Antibody substitutions against a Parcubacteria carrier domain

The target, a carrier domain-containing protein from the Parcubacteria group: MKDAEVKLRKLLSDILKIAPDTITDDTSPETTESWDSFNGLMIAAELEKTYQVEFTMDEIITTKNVGDIKKNLRNHHIDI

The starting antibody Fv: VH: EVQLVESGGGLVQPGGSLRLSCAASGYTFTDYHMHWVRQAPGKGLEWIGGIYPDLGASIFSPKFKGRFTISADTSKNTAYLQMNSLRAEDTAVYYCARSKPGFIFAYWGQGTLVTVSS VL: DIQMTQSPSSLSASVGDRVTITCRASSSIGPLYVHWYQQKPGKAPKLLIYSASTLQSGVPSRFSGSRSGTDFTLTISSLQPEDFATYYCQQDYYPPTFGQGTKVEIK

Predicted structure:
């Protein structure tokens, strides 16, 4: 598992209060009760801080699951 | 039994700074999100930002980013709003409010008045 | 930012009247939820309705909420003297924003 993915799993686990091993690319607000509008915004803010990237509004709005988060990070040159 | 008590309001000159406190009781402080919302005299409500105290991580309305910061001290069950470079238009009653889930503000303090005037 | 426009800005009604307040969102971007608050002079807001139509615990059943597209409605089925207040809607998407308020006065 790449270092960037370990960071992502810890960040999501800390915010959403779910076990890191349960996180998959399909993990989403629809599958995760704790992924509400506040925590969704917190995830976006903490991702920008952790990886030192700035997401566009389109990237934030169109993110549906963890797989999309990984795709956005790759587009910002993160090896994940 | 959930109680939120704001303090630290008062009169301050333009350009000055002020720190507000929100003391929380009656629940597990680190399990919920805390927010600051303000209301200028005779005006509506405006969200400033919020904090997840367990993580010490905060989010802001774009309008307030840079001048205001939000922090929490989990040993005191207290959230803070640090306001810098204050202007007359920052005159308002400042409320803290607890949310979870989302931005559902079910619990509010009674507010603390900040007056920015020469 | 999603702006919430309330109408009317104020109204006068008699005890027993049906009162309807409307809030319109400027956009339908994302999952749009709306919450309703009551605020009396000198007091903090009180949550009445969350997620458009769910009644908060302890709130009288004469209060109800509904949604049609980007239009959200708060209804008081039979106005009581203690319902004199200003009512605010609030959208739950980023950043949360409030309507400008509707003042309800008892005739």
């Amino acid at each position: 598992m790449k270092d960037a993915e370990v960071k992502l799993r810890k960040l999501l686990s800390d915010i959403l209060k779910i076990a890191p091993d349960t996180i998959t690319d399909d993990t989403s607000p629809e599958t995760t009760e704790s992924w509400d509008s506040f925590n969704g915004l917190m995830i976006a803010a903490e991702l920008e801080k952790t990886y030192q990237v700035e997401f566009t509004m389109d990237e934030i709005i169109t993110t549906k699951n963890v797989g999309d988060i990984k795709k956005n990070l790759r587009n910002h040159h993160i090896d994940i | 039994e959930v109680q939120l008590v704001e303090s630290g309001g008062g009169l301050v000159q333009p350009g000055g700074s002020l720190r507000l406190s929100c003391a929380a009781s009656g629940y597990t402080f680190t399990d919920y999100h805390m927010h600051w919302v303000r209301q200028a005299p005779g005006k509506g409500l405006e969200w400033i930002g919020g904090i997840y105290p367990d993580l010490g991580a905060s989010i802001f309305s774009p309008k307030f980013k840079g001048r205001f910061t939000i922090s929490a001290d989990t040993s005191k069950n207290t959230a803070y709003l640090q306001m810098n470079s204050l202007r007359a238009e920052d005159t308002a009653v400042y409320y803290c409010a607890r949310s979870k889930p989302g931005f559902i503000f079910a619990y509010w303090g009674q507010g603390t008045l900040v007056t920015v005037s020469s | 930012d999603i702006q919430m426009t309330q109408s009317p800005s104020s109204l006068s009604a008699s005890v027993g009247d049906r009162v309807t307040i409307t809030c319109r969102a400027s956009s339908s971007i994302g999952p749009l939820y709306v919450h309703w608050y009551q605020q009396k002079p000198g007091k903090a807001p009180k949550l009445l309705i969350y997620s458009a139509s769910t009644l908060q615990s302890g709130v009288p059943s004469r209060f109800s909420g509904s949604r049609s597209g980007t239009d959200f409605t708060l209804t008081i089925s039979s106005l009581q003297p203690e319902d004199f207040a200003t009512y605010y809607c609030q959208q739950d998407y980023y950043p949360p924003t409030f309507g400008q308020g509707t003042k309800v006065e008892i005739k």

Binder residues carry H: for the heavy chain or L: for the light, numbered sequentially along each chain, and target residues have no prefix. The starting antibody covers a largely helical site: hydrophobic Ile15, Phe38, Leu41, Met42 and Ile61, polar Asp14 and Ser37, and the loop residues Lys17 and Asp36. All structures and outcomes here come from computation, with nothing measured. Each step is compared with the parent sequence, the best design so far.

Step 1. H:Asp54, in CDR-H2, forms a salt bridge with Lys17. With H:Asp54 to Glu, how would the binder fare? Result: likely better than the parent sequence, and the substitution is kept. The salt bridge persists, while H:Tyr52 gains a hydrogen bond to the Ile15 backbone and contact with Met42. The extra methylene may let the charges pair while the loop settles more favorably.

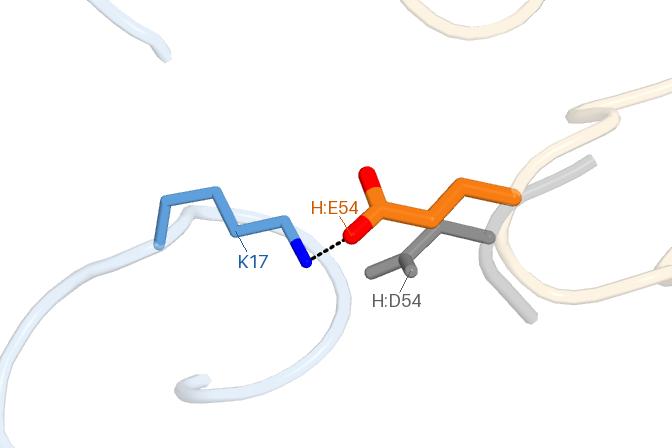
H:Asp54 to Glu beside Lys17, with the old side chain gray, the new one orange and the target blue. Throughout, dashed lines are the polar contacts of just the one model drawn; the discussion ignores those that don't recur across predictions.

Step 2. H:Phe103, in CDR-H3, rests against Ser37 and Phe38. Judge H:Phe103 to Ile: does binding drop? Result: yes, it is predicted to drop, so Phe stays. Ile touches the same two residues, but in this loop the smaller, branched side chain may cover them less well than a ring.

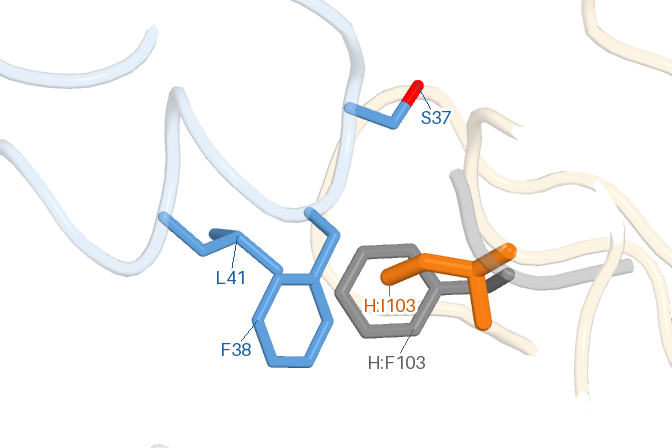
H:Phe103 to Ile with Ser37, Phe38 and Leu41.

Step 3. H:Ala57, in CDR-H2, touches Met42 and Glu46, and H:Gly102, in CDR-H3, hydrogen-bonds to Asp36 through its backbone. Would H:Ala57 to Met with H:Gly102 to Ile be a setback? Result: yes, predicted binding worsens greatly, and both are discarded. The variant cannot be placed reliably on the target. Crowding is plausible where two tiny residues become bulky, but either could be responsible.

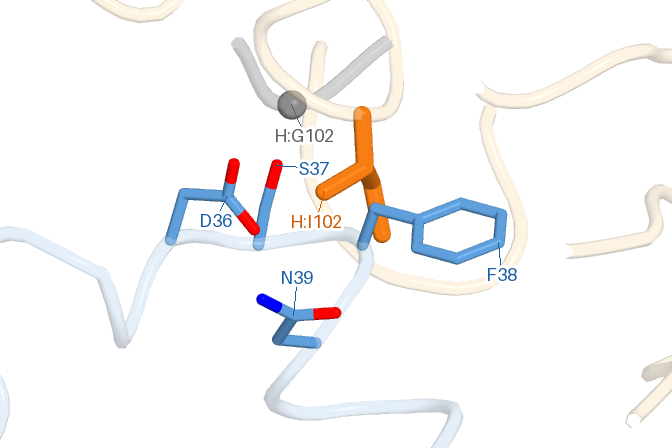
H:Gly102 to Ile, laid onto the parent's pose, with Asp36, Ser37, Phe38 and Asn39.

Step 4. In CDR-H2, H:Tyr52 hydrogen-bonds to the Ile15 backbone and contacts Ile15, Phe38 and Met42, while H:Ile59 lies against Phe38, Leu41 and Met42. How would H:Tyr52 to Phe with H:Ile59 to Val compare? Result: likely far worse, and neither is kept. Val retains all three partners, but Phe loses the tyrosine's contacts and touches only Lys17. The missing hydroxyl may have anchored the ring, although the shorter Val could also contribute.

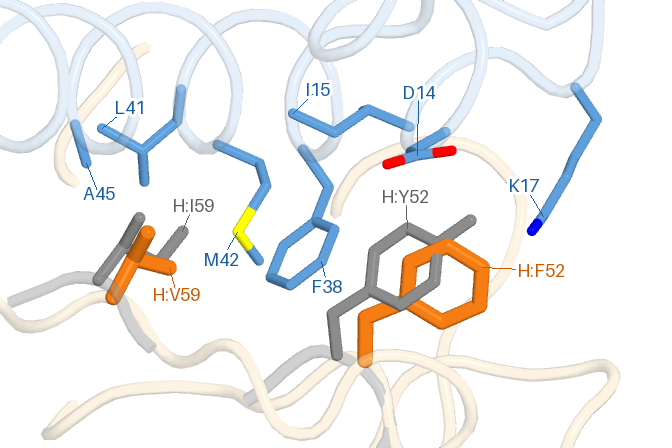
H:Tyr52 to Phe and H:Ile59 to Val among Ile15, Lys17, Phe38, Leu41 and Met42.

Step 5. H:Ala57 sits against Met42 and Glu46. Does H:Ala57 to Ser weaken binding? Result: yes, the prediction falls, and Ala remains. Ser keeps both contacts and even adds a hydrogen bond to Glu46. That bond may not repay the cost of stripping water from a hydroxyl beside hydrophobic Met42.

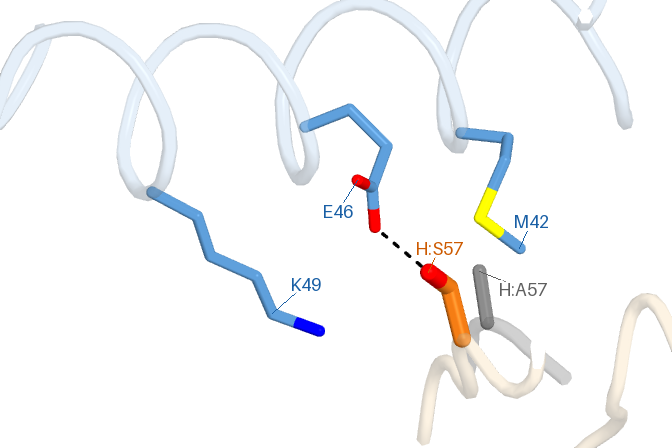
H:Ala57 to Ser near Met42, Glu46 and Lys49.

Step 6. H:Gly102 offers a backbone hydrogen bond to Asp36, and H:Phe103 contacts Ser37 and Phe38. Would H:Gly102 to Asn with H:Phe103 to Ile be a move backward? Result: no, a predicted move forward, and both enter the parent sequence. Asn keeps the Asp36 bond, lies against Ser37 and hydrogen-bonds to its backbone and side chain. Ile touches Phe38 and makes its own backbone hydrogen bond to Ser37, which L:Tyr33 now also contacts. Since Ile alone was unfavorable, Asn appears to help in this setting, perhaps by fitting the loop around Ser37. Asn beside the original Phe is untested.

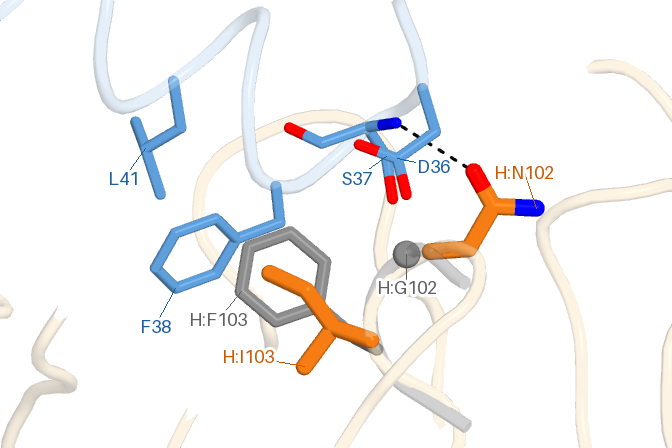
H:Gly102 to Asn and H:Phe103 to Ile with Asp36, Ser37, Phe38 and Leu41.

Step 7. H:Ile103 touches Phe38 and bonds to Ser37 through its backbone, while L:Tyr94, in CDR-L3, contacts Leu41, Met57 and Ile60. How would the binder do with H:Ile103 to Tyr and L:Tyr94 to Phe? Result: likely worse than the parent sequence, which stands. H:Tyr103 contacts Ser37 and Phe38 and hydrogen-bonds to the Ser37 backbone. L:Phe94 keeps Leu41 and Ile60 but trades Met57 for Ser37 and Gly40, and L:Tyr33 leaves Ser37. This rearrangement may fit less well, but the two effects cannot be separated.

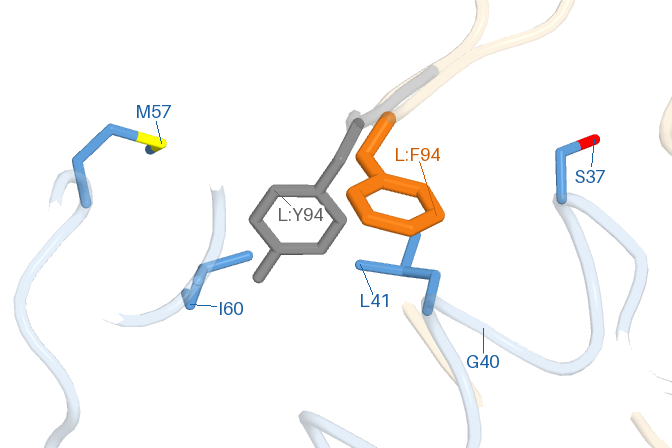
L:Tyr94 to Phe with Ser37, Gly40, Leu41, Met57 and Ile60.

Step 8. L:Pro95, in CDR-L3, touches Leu41. Judge L:Pro95 to Phe: does binding fall? Result: no, it is predicted to climb, and Phe is carried forward. Leu41 remains the partner, but L:Tyr94 gains Ile61, and H:Ile103 and L:Asp92 pack against Ser37 as L:Tyr33 leaves it. A longer side chain, or release from proline's backbone constraint, may seat the loop better.

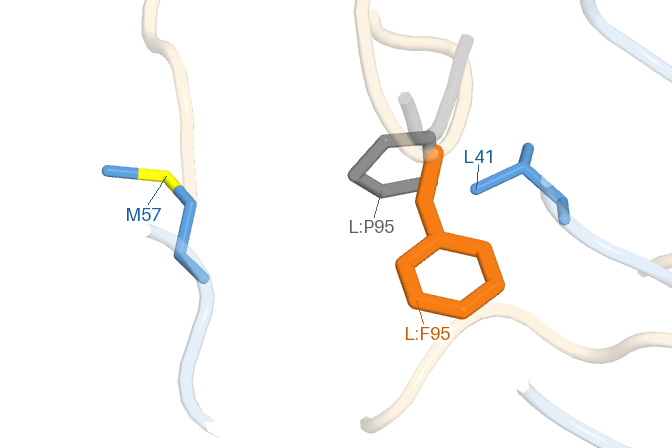
L:Pro95 to Phe near Leu41 and Met57.

Step 9. L:Phe95 now lies against Leu41. Would L:Phe95 to Lys cost the binder anything? Result: no, predicted binding more or less stands still, and Phe stays. Lys also contacts Leu41, presumably through its hydrocarbon stem, while L:Tyr94 picks up Leu41 and H:Asn102 packs against Asp36. An aromatic ring seems unnecessary here.

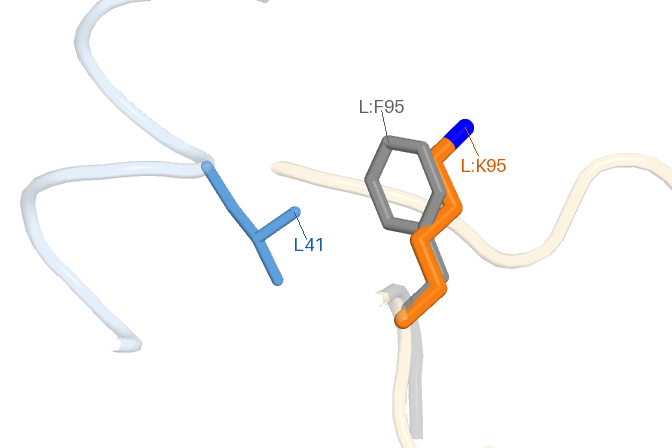
L:Phe95 to Lys beside Leu41.

Step 10. H:Asn102 has a backbone hydrogen bond to Asp36, and both touches and hydrogen-bonds to Ser37. Where would H:Asn102 to Ser leave the binder? Result: likely on par with the parent sequence, so Asn is retained. Ser keeps only the Asp36 bond, and H:Ile103 loses its backbone bond to Ser37, while L:Asp92 gains one. That may compensate, and it suggests that asparagine's particular bonds are dispensable.

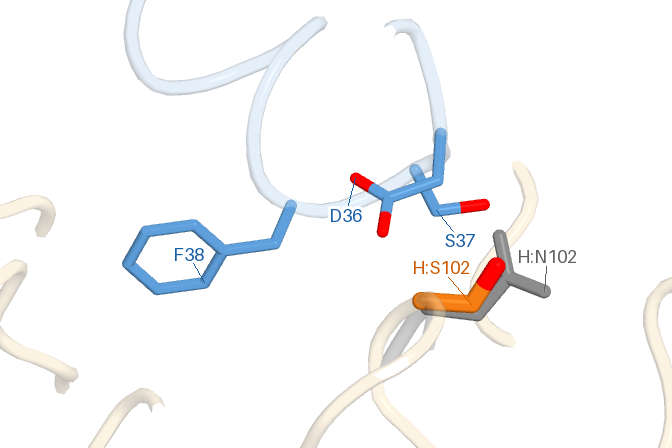
H:Asn102 to Ser with Asp36, Ser37 and Phe38.

Step 11. H:Pro101, in CDR-H3, only grazes Asp36. Does binding drop with H:Pro101 to Lys? Result: no, it is expected to hold steady, and Pro stays. Lys contacts Asp36 and hydrogen-bonds to the Glu33 backbone. Elsewhere, H:Lys65 forms a salt bridge with Glu48 and L:Tyr33 returns to Ser37, but H:Ile103 and L:Asp92 stop packing on it. The gains and losses may cancel.

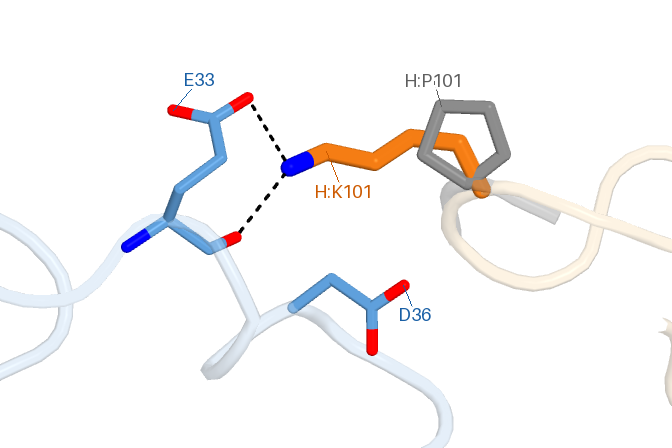
H:Pro101 to Lys near Glu33 and Asp36.

Step 12. H:Leu55, in CDR-H2, leans on Asp14 and Ile15. Would H:Leu55 to Met set the binder back? Result: no, the prediction hardly moves, and Leu remains. Met touches the same pair, so either hydrophobic side chain seems able to cover Ile15.

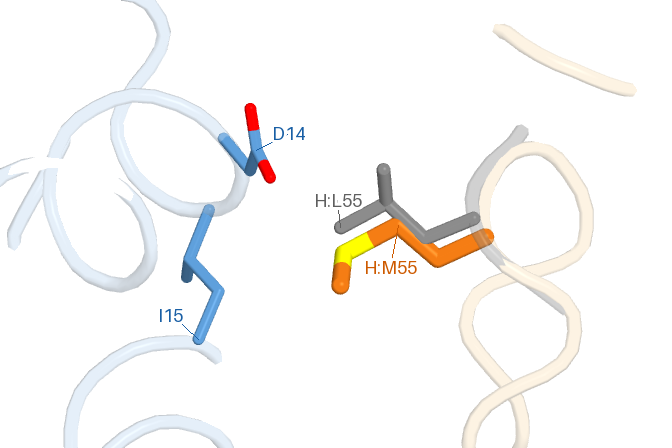
H:Leu55 to Met with Asp14 and Ile15.

Step 13. L:Phe95 contacts Leu41. How would a binder carrying L:Phe95 to Trp fare? Result: likely level with the parent sequence, which keeps Phe. The larger ring still finds only Leu41. With Phe, Lys and Trp all comparable, the earlier gain probably reflects side-chain reach or the removal of proline.

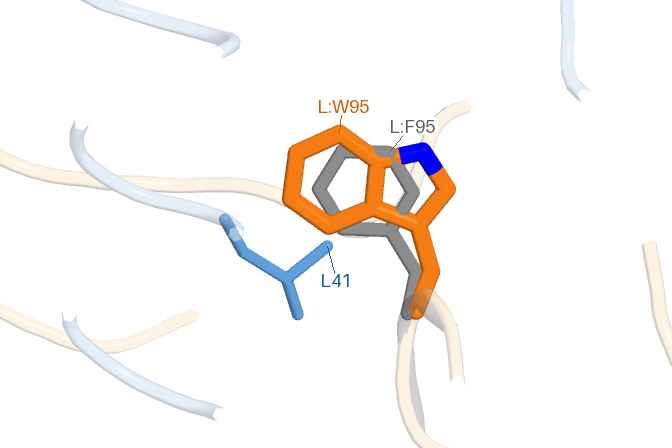
L:Phe95 to Trp beside Leu41.

Step 14. H:Ile103 packs against Ser37 and Phe38, with a backbone hydrogen bond to Ser37. Judge H:Ile103 to Arg: does binding decline? Result: yes, it is predicted to fall steeply, and Arg is rejected. Arg touches Ser37, Phe38 and Leu41 and hydrogen-bonds to the Ser37 backbone, but H:Tyr52 loses its Ile15 hydrogen bond and its contacts with Phe38 and Met42. A long, charged side chain in this hydrophobic patch probably disturbs the wider fit.

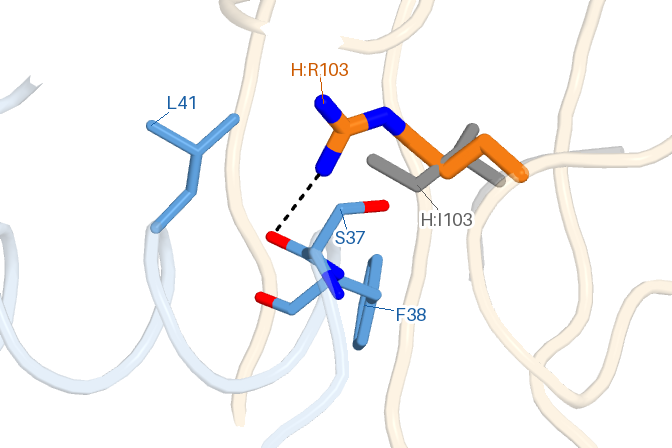
H:Ile103 to Arg with Ser37, Phe38 and Leu41.

Step 15. H:Ile51, in CDR-H2, just brushes Phe38, while L:Tyr94 spans Met57, Ile60 and Ile61. Would H:Ile51 to Trp with L:Tyr94 to Thr lose ground? Result: yes, modelled binding worsens, and neither is adopted. Trp is still only marginally in contact with Phe38. Thr reaches just Ile61, leaving Met57 and Ile60 to L:Phe95. Losing the broad tyrosine ring is a plausible cause, though Trp may also strain the heavy chain.

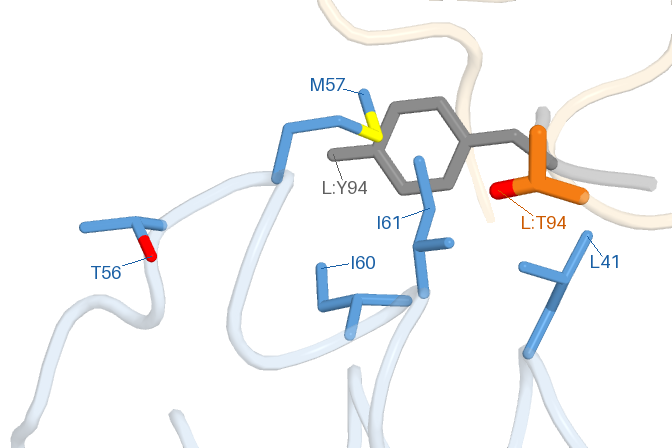
L:Tyr94 to Thr with Leu41, Thr56, Met57, Ile60 and Ile61.

The best design combines H:Asp54 to Glu, H:Gly102 to Asn, H:Phe103 to Ile and L:Pro95 to Phe. It is predicted to bind far better than the start, with a confidently modelled interface.

Its sequence: VH: EVQLVESGGGLVQPGGSLRLSCAASGYTFTDYHMHWVRQAPGKGLEWIGGIYPELGASIFSPKFKGRFTISADTSKNTAYLQMNSLRAEDTAVYYCARSKPNIIFAYWGQGTLVTVSS VL: DIQMTQSPSSLSASVGDRVTITCRASSSIGPLYVHWYQQKPGKAPKLLIYSASTLQSGVPSRFSGSRSGTDFTLTISSLQPEDFATYYCQQDYYFPTFGQGTKVEIK

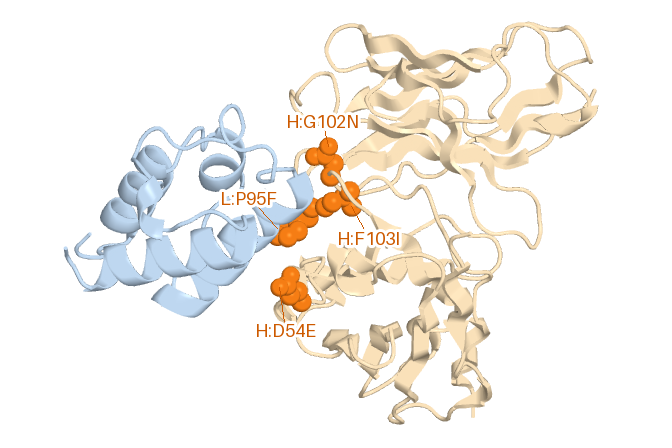
The whole final complex, with the target pale blue, the binder pale orange and side chains that differ from the start as orange spheres.

The predictions favor hydrophobic cover for Phe38, Leu41 and Met42, supplied by H:His33, H:His35, H:Tyr52, H:Ala57, H:Ile59 and H:Ile103. Toward Ile15 and Lys17, they favor Tyr at H:52 with its hydrogen bond, Glu at H:54 for the salt bridge, and Leu or Met at H:55. Around Asp36 and Ser37, they favor small, polar Asn or Ser at H:102 paired with Ile at H:103, with L:Asp92 also bonding to Ser37. In CDR-L3, they favor keeping L:Tyr94 over Met57, Ile60 and Ile61, and placing a long side chain against Leu41 at L:95, where Phe, Lys and Trp perform alike.

They argue against Arg at H:103, Ser at H:57, and Ile at H:103 while H:102 is still Gly. Added bulk at H:57 and H:102 together also calls for caution, as does replacing H:Tyr52 or L:Tyr94, though these substitutions were only tried in pairs. An extra hydrogen bond does not by itself improve predicted binding, and seems most useful when the surrounding packing is preserved.